The target was CpcD from the Terrabacteria group.

Target sequence: MPSIESPVQICCPRLPLAIYREVRAHLRQVEGVEVELLPQMSLQFDYLQSQVGGIDIRYTQAATTQSVERVGQILAYYGDRYGSWQAI

Starting nanobody, numbered sequentially along the chain: EVQLVESGGGLVQPGGSLRLSCAASGFTIILYSMSWVRQAPGKGLEWIGRILSVGITSYNPSLQSLVTISRDNSKNTLYLQMNSLRAEDTATYYCARGSRTSRRVLAYWGQGTTVTVSS

The predicted pose of the binder on its target:
Amino acid sequence: MPSIESPVQICCPRLPLAIYREVRAHLRQVEGVEVELLPQMSLQFDYLQSQVGGIDIRYTQAATTQSVERVGQILAYYGDRYGSWQAI
Amino acid sequence: EVQLVESGGGLVQPGGSLRLSCAASGFTIILYSMSWVRQAPGKGLEWIGRILSVGITSYNPSLQSLVTISRDNSKNTLYLQMNSLRAEDTATYYCARGSRTSRRVLAYWGQGTTVTVSS
């Protein structure tokens, strides 16, 4: 059985693409963490909406409890600045 | 073996507050999403909310202003703070080790703790 439940999927609805990319880069620095951006679920053509629908976070065998804690700290930093994360 | 034991239920007056606890054993709660669910007498299950492994909470919109989910990793314990309680909040409250959603896969459940809101 996996020791850490994954994936974790979240979004911040108004977060700009550039910031999503920054978040992904920071999260990918954490030991045992794999991160990908999720596509926008809306099919509407609206160039003012984010084209990213969220973030997919997965843990490898190298991940530890510290990895989960650090991911939480990084997400809190961005949430405080750009708006609260929501679970998908 | 995974176990979840809820406590802190009892009789409370309308307008009161109560904090429920869910002591987990057999796993580390920070590594999973955890949920609270309730069932009023004669009613179906109602999802209250959850806390993800990374600490992000989400709530049933109808209950969001009344409840707060938290955890204490050193005690491996999940909490549900309830405020401004009403008679309609009378229910058995369960914690569950959840999945990515509140209602799809809640594989491990506690026994429940009963809250009665009455004068």

All structures and outcomes described here were computed, not measured in the laboratory.

The first candidate carried S33→V/Y108→M. Binder S33, in CDR1, had only grazed target E5, and Y108, in CDR3, had made no consistent contact with the target. With these substitutions, the target was predicted to find the nanobody a looser partner. The variant could not be placed reliably, so no contacts explained the loss, and the starting design remained the baseline.

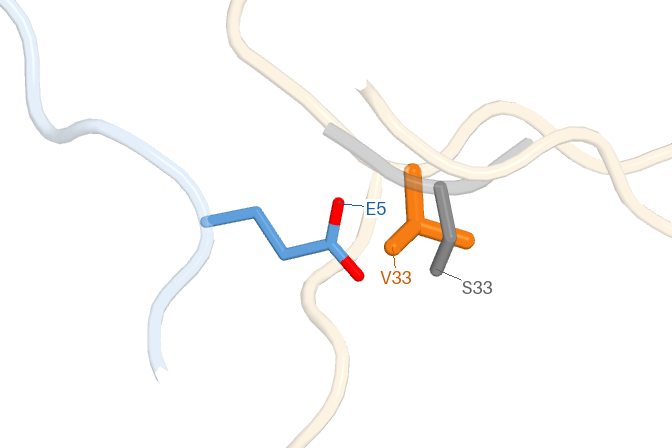
S33→V beside target E5, with the old side chain in gray, the new one in orange and the target in blue. Throughout, dashed lines are the polar contacts of just the one model drawn; a bond that most other predictions lack is treated as absent in the text.

The next candidate was L31→Y/S53→I. Binder L31 had rested against target I4 and V68 and shared a backbone hydrogen bond with E5, while S53, in CDR2, had brushed target V8 and V68. This binder underperformed the baseline in the prediction. Its binding mode was uncertain, but both substitutions added bulk, and a branched isoleucine may have needed more room than the serine site offered.

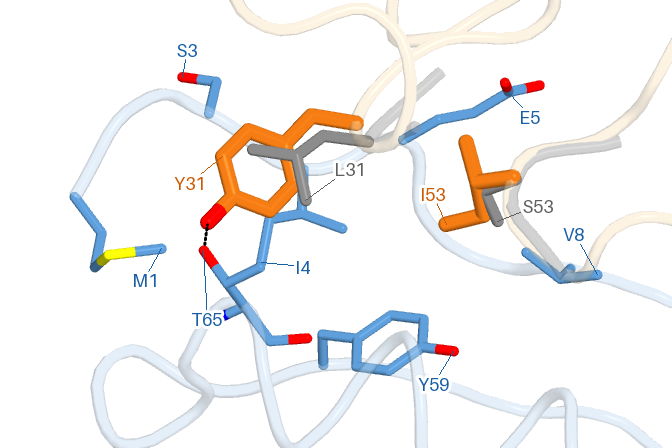
L31→Y/S53→I with target residues including I4, E5, V8 and T65.

I30→W/I56→W put tryptophans in CDR1 and CDR2. Binder I30 had lain against the target helix at T65 and E69, and I56 against target I10 and W85. Predicted affinity decreased relative to the baseline. No dependable complex emerged. The large, rigid rings may have fitted poorly where isoleucines had sat, though either substitution could have been responsible.

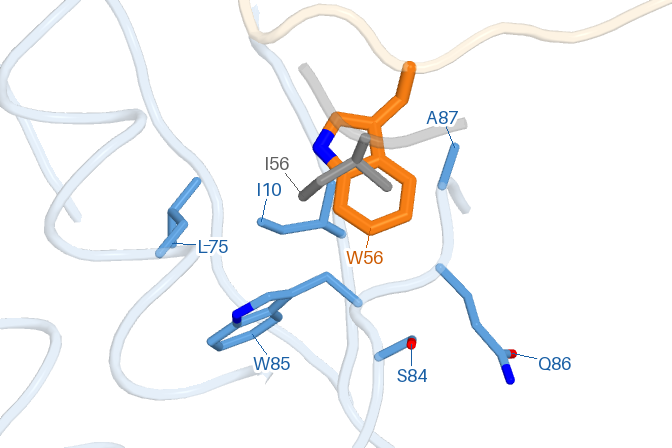
I56→W with target residues including I10, W85 and Q86.

In R50→K/I56→Q, lysine replaced a binder arginine that had just reached target A87, and glutamine replaced the isoleucine against target I10 and W85. The binder was expected to bind less tightly than the baseline. The new contacts were unresolved. A polar amide would plausibly be costly against that hydrophobic patch, but its effect was not separated from the lysine's.

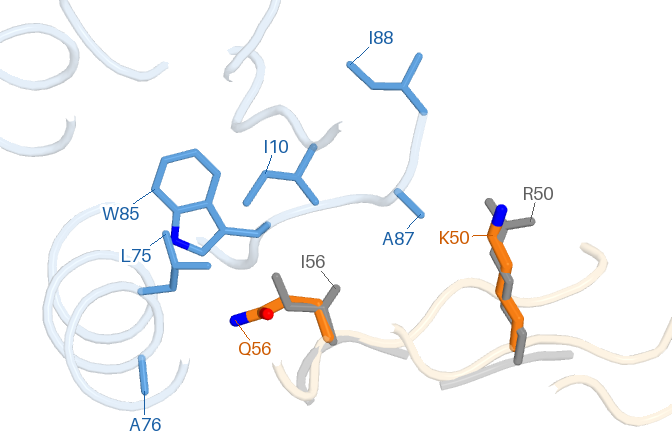
R50→K/I56→Q with target residues including I10, W85 and A87.

S53→W/V54→L enlarged neighboring CDR2 residues. Binder S53 had sat lightly by target V8 and V68, and V54 had met the target helix at V71 and L75. The variant was predicted to be less able to bind than the baseline. Its position on the target was unclear, so crowding between the loop and the helix was only a possible explanation.

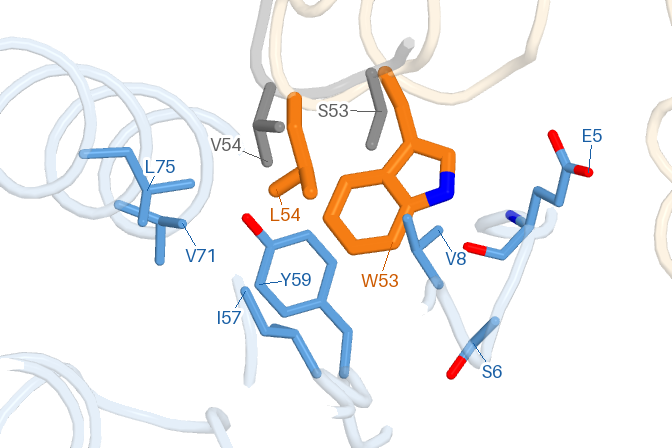
S53→W/V54→L with target residues including V8, V71 and L75.

S33→R/S99→Y changed two binder serines, the first in marginal contact with target E5 and the second, in CDR3, without a regular partner. The target was predicted to find this nanobody an essentially unchanged partner, and the baseline was kept. Arginine could in principle pair with the glutamate, but there was no trustworthy structure to support such a salt bridge.

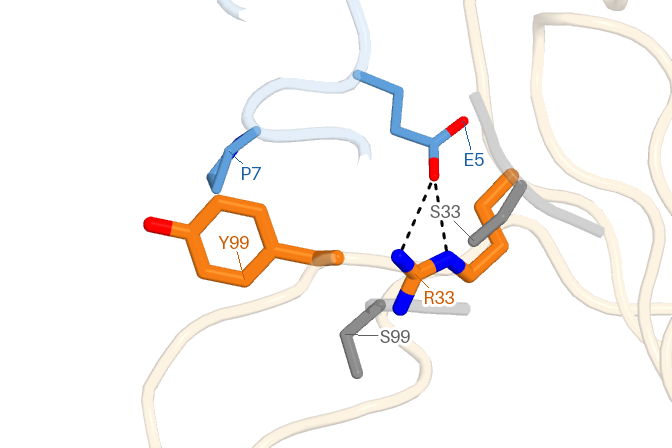
S33→R/S99→Y with target E5 and P7.

R50→M/S53→M placed methionines at two lightly engaged binder positions, R50 near target A87 and S53 near target V8 and V68. The candidate fell short of the baseline in computed binding. It had no well-defined placement, and nothing suggested that flexible hydrophobic side chains had turned those glancing contacts into useful packing.

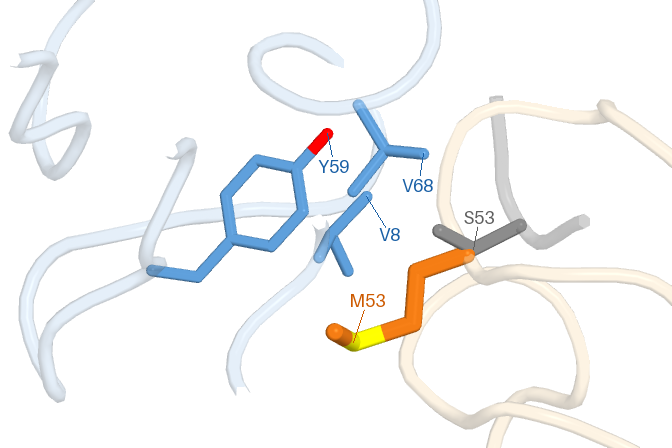
S53→M with target V8, Y59 and V68.

L31→F/L52→I exchanged two binder leucines for other hydrophobic residues. L31 had contacted target I4, V68 and the E5 backbone, and L52 had leaned on target A87. Predicted affinity stayed about level, and the baseline did not change. Binder F31 kept the leucine's contacts and added target T64 and T65, and binder I30 reached V68, but I52 only skimmed target E5, V8, I10 and A87. A gain in CDR1 may have offset looser packing in CDR2, or neither change may have mattered much.

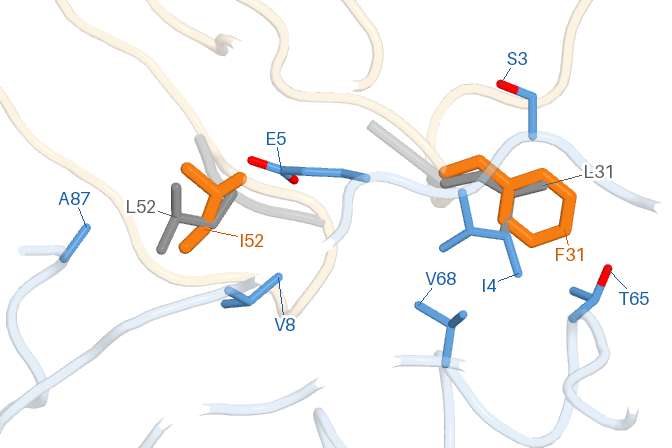
L31→F/L52→I with target residues including I4, T65, V68 and A87.

L52→R/V54→L altered the binder leucine against target A87 and the valine against target V71 and L75. The binder was expected to hold the target less tightly than the baseline did. The modelled arrangement was too uncertain to give contacts. A charge at a nonpolar contact was one possible cause, and the extra bulk at position 54 another.

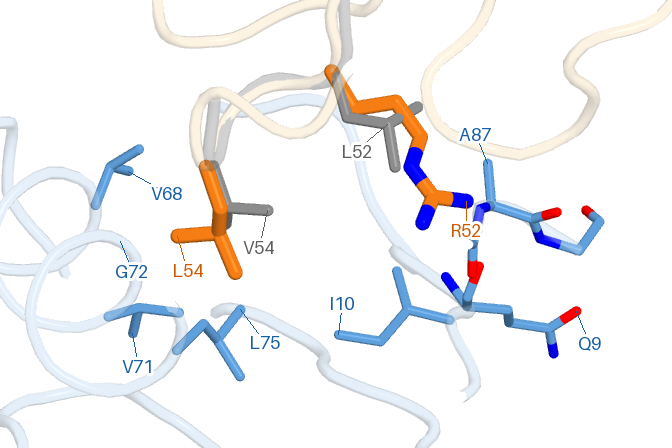
L52→R/V54→L laid onto the baseline's pose, with target residues including V71, L75 and A87.

I56→V/R103→P shortened the binder side chain against target I10 and W85 and replaced a CDR3 arginine that had no lasting target contact. The variant was predicted to be better able to bind, and it became the baseline. Binder V56 kept both partners and added target Q86, P103 lightly met target E5, and I30 gained target V68. The smaller valine may have seated more easily, or proline may have restrained CDR3; the two were not tested apart.

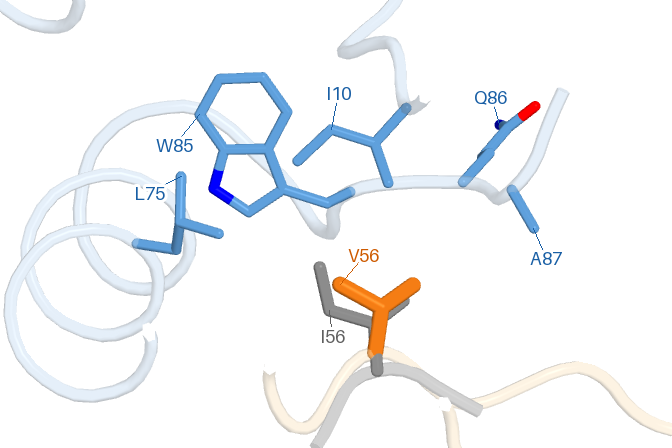
I56→V with target residues including I10, W85 and Q86.

L52→H/S53→R was made on this new baseline, where binder L52 still met target A87 and S53 now lay against target E5, with hydrogen bonds from both backbone and side chain. The target was predicted to find this candidate a far looser partner. No reliable geometry was obtained. Despite its complementary charge, arginine probably could not reproduce serine's short-range bond to the glutamate, and histidine may also have weakened the A87 contact.

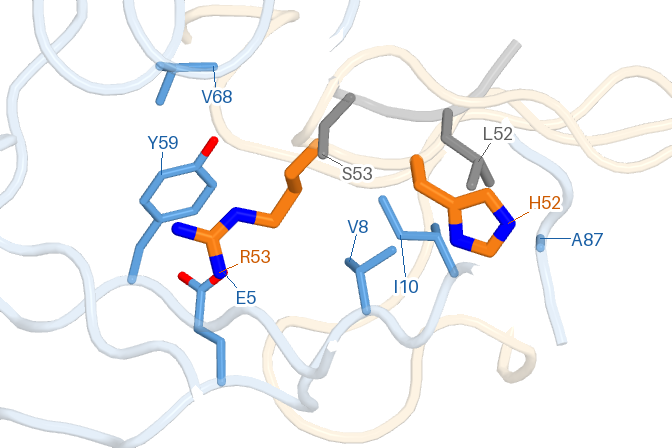
L52→H/S53→R with target residues including E5, V8 and A87.

S33→Y/V56→N replaced the other binder serine now hydrogen-bonded to target E5, along with the valine against target I10, W85 and Q86. This binder was computed to underperform the baseline by a wide margin. Its contacts could not be established. Tyrosine may have crowded the glutamate, while asparagine offered a polar group to a largely hydrophobic surface.

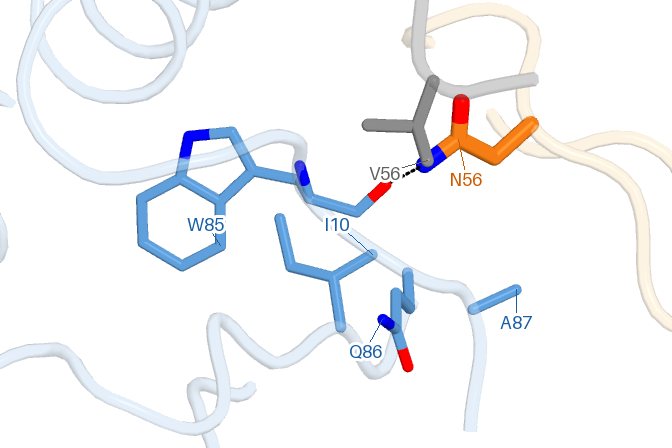
V56→N with target I10, W85, Q86 and A87.

T28→S/S33→Y paired the same change at the E5-binding serine with a conservative substitution of binder T28, which had only brushed target T65. Predicted affinity fell far below the baseline's. The complex was again poorly defined. A large loss with V56 intact pointed toward the tyrosine, although a contribution from position 28 could not be excluded.

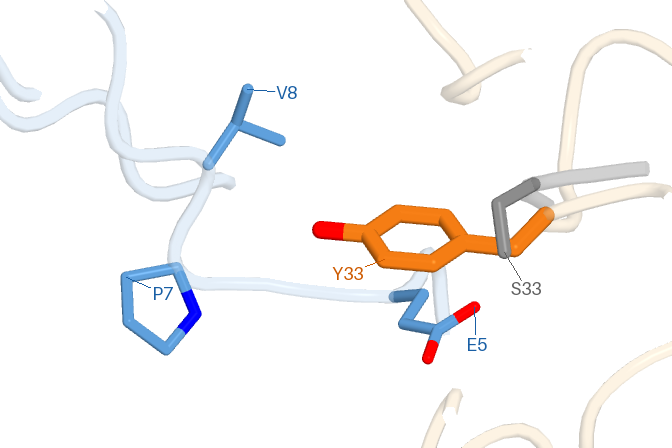
S33→Y with target E5, P7 and V8.

S33→G/S53→T changed both binder serines that held target E5 through backbone and side-chain hydrogen bonds. The candidate was expected to bind less tightly than the baseline. G33 kept only the backbone bond, and T53 made just faint contact with target E5, V8, Y59 and V68. Binder V56 gained target A87, but binder R100 lost its backbone bond to target S6. The thinner hydrogen-bond network probably explained the loss, and threonine's hydroxyl did not stand in for serine's in this model.

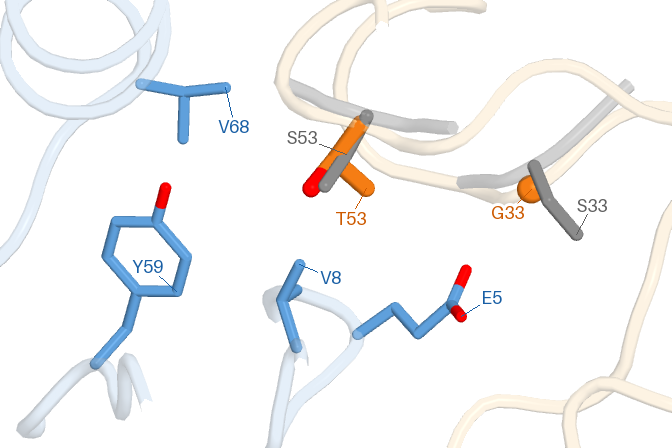
S33→G/S53→T with target E5, V8, Y59 and V68.

V54→T/S102→R introduced a hydroxyl where binder V54 had contacted target V8, V71 and L75, and a charge at a CDR3 position that had not engaged the target. The variant was predicted to be better able to bind and was carried forward as the baseline. T54 retained V8 and L75 but lost V71, R102 found no stable partner, and binder R100 gained contact with target S3. Threonine, similar in shape to valine, may have suited a partly exposed site, but the contacts did not clearly explain the gain or assign it to either substitution.

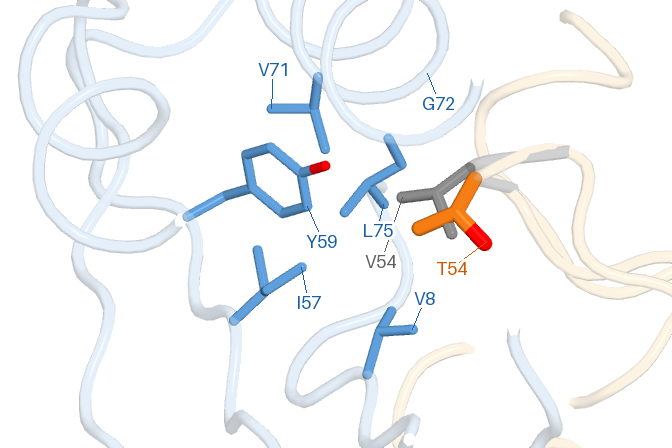
V54→T with target residues including V8, V71 and L75.

In L31→F/S33→A, the binder leucine had met target I4, V68 and the E5 backbone, and the serine had bonded to E5 through its own backbone. The target was predicted to find this nanobody a looser partner than the baseline. F31 again added target T64 and T65, but A33 lost the hydrogen bond. Binder I30 also lost target T65, and binder Y32 lost a hydrogen bond to target S3. Since F31 had earlier appeared in a neutral pair, alanine was the likelier cause, though not a proven one.

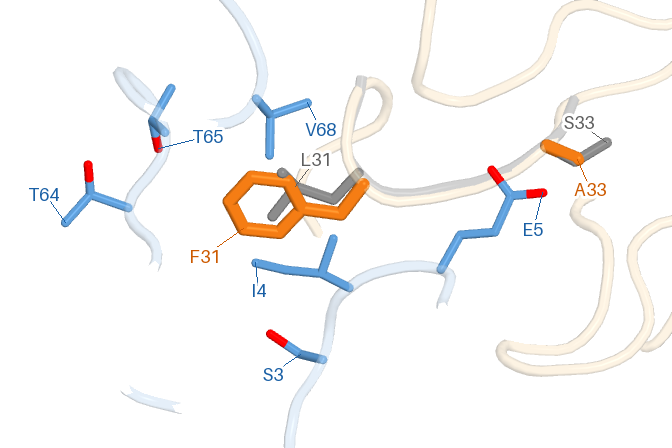
L31→F/S33→A with target residues including I4, E5, T64 and T65.

Y32→M/R102→S replaced a CDR1 tyrosine that had rested on target S3 and hydrogen-bonded to its backbone and side chain, and returned the unengaged binder R102 to serine. This binder was predicted to outbind the baseline by a wide margin and took its place. M32 lay along target S3, I4 and E5, while S102 remained unengaged. Binder L31 gained target T65, and S33 recovered its side-chain bond to target E5. Flexible methionine may have let the target's N-terminal loop settle against CDR1, outweighing the lost tyrosine bonds, although the change at 102 could also have contributed.

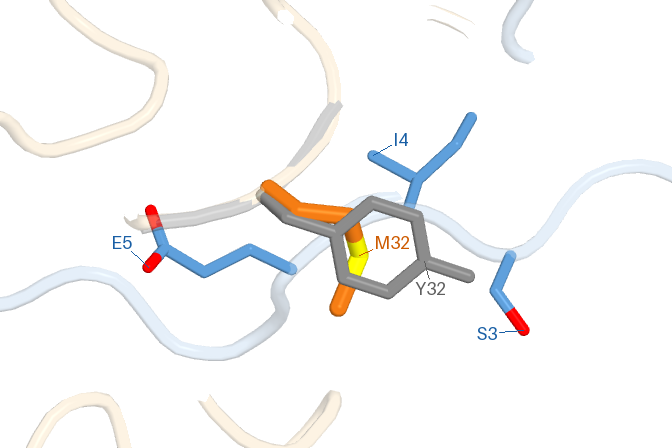
Y32→M with target S3, I4 and E5.

L31→N/S53→D changed the binder leucine that now contacted target P2, I4, T65, V68 and the E5 backbone, together with a serine hydrogen-bonded to E5. Predicted affinity dropped far below the baseline's. The nanobody adopted a different pose, in which neither new residue kept contact with the target. Asparagine probably gave up the hydrophobic packing, and aspartate would have placed a negative charge beside the glutamate.

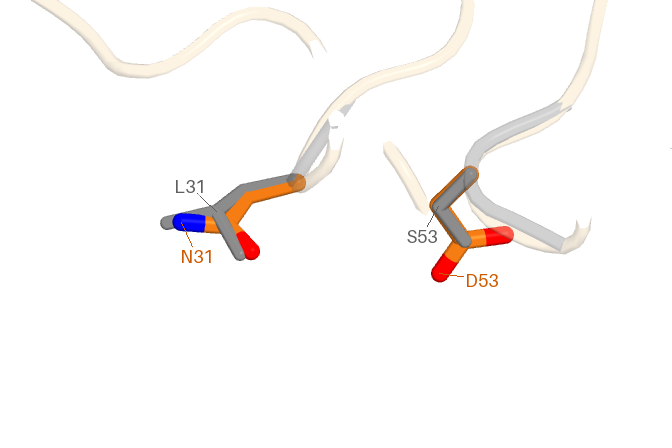
L31→N/S53→D with the baseline binder laid onto the new pose and no target residue near enough to be drawn.

The best design overall carried Y32→M/V54→T/I56→V/R103→P relative to the start. It was predicted to bind far better than the starting nanobody, and its interface was modelled with confidence.

Final sequence: EVQLVESGGGLVQPGGSLRLSCAASGFTIILMSMSWVRQAPGKGLEWIGRILSTGVTSYNPSLQSLVTISRDNSKNTLYLQMNSLRAEDTATYYCARGSRTSPRVLAYWGQGTTVTVSS

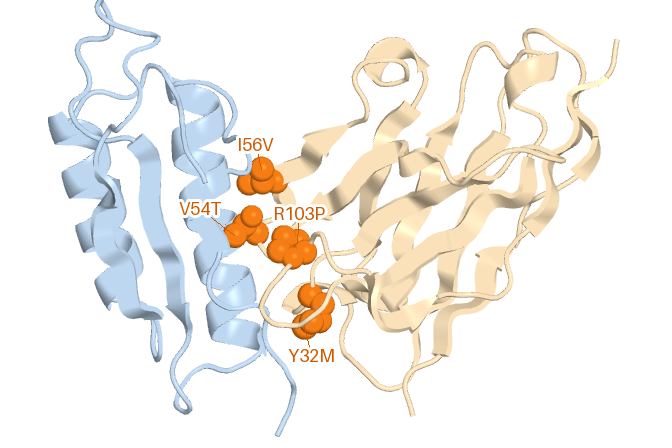
The whole final complex, with the target in pale blue, the binder in pale orange and the side chains that differ from the start as orange spheres.

The predictions favored a binder that held the target's N-terminal loop, especially E5, with small hydrogen-bonding residues. Serines at binder positions 33 and 53 filled that role, supported by backbone bonds from L31 to target E5 and from R100 to target S6. Around them, the preferred CDR1 was hydrophobic: I30 against target T65 and E69, L31 bridging target P2 and I4 to the helix, and a flexible M32 along target S3 to E5. In CDR2, modest side chains were favored, with L52 on target A87, T54 on V8 and L75, and V56 on I10, W85 and Q86. Proline at binder 103 accompanied a gain while making little contact.

The predictions argued against replacing S53, even with threonine, and against most replacements of S33, where only the candidate with arginine held level. They also disfavored candidates with polar or charged residues at 31, 52 or 56, leucine at 54, or tryptophans at 30 and 56. Because substitutions were always made in pairs, these preferences were best supported where several different candidates agreed.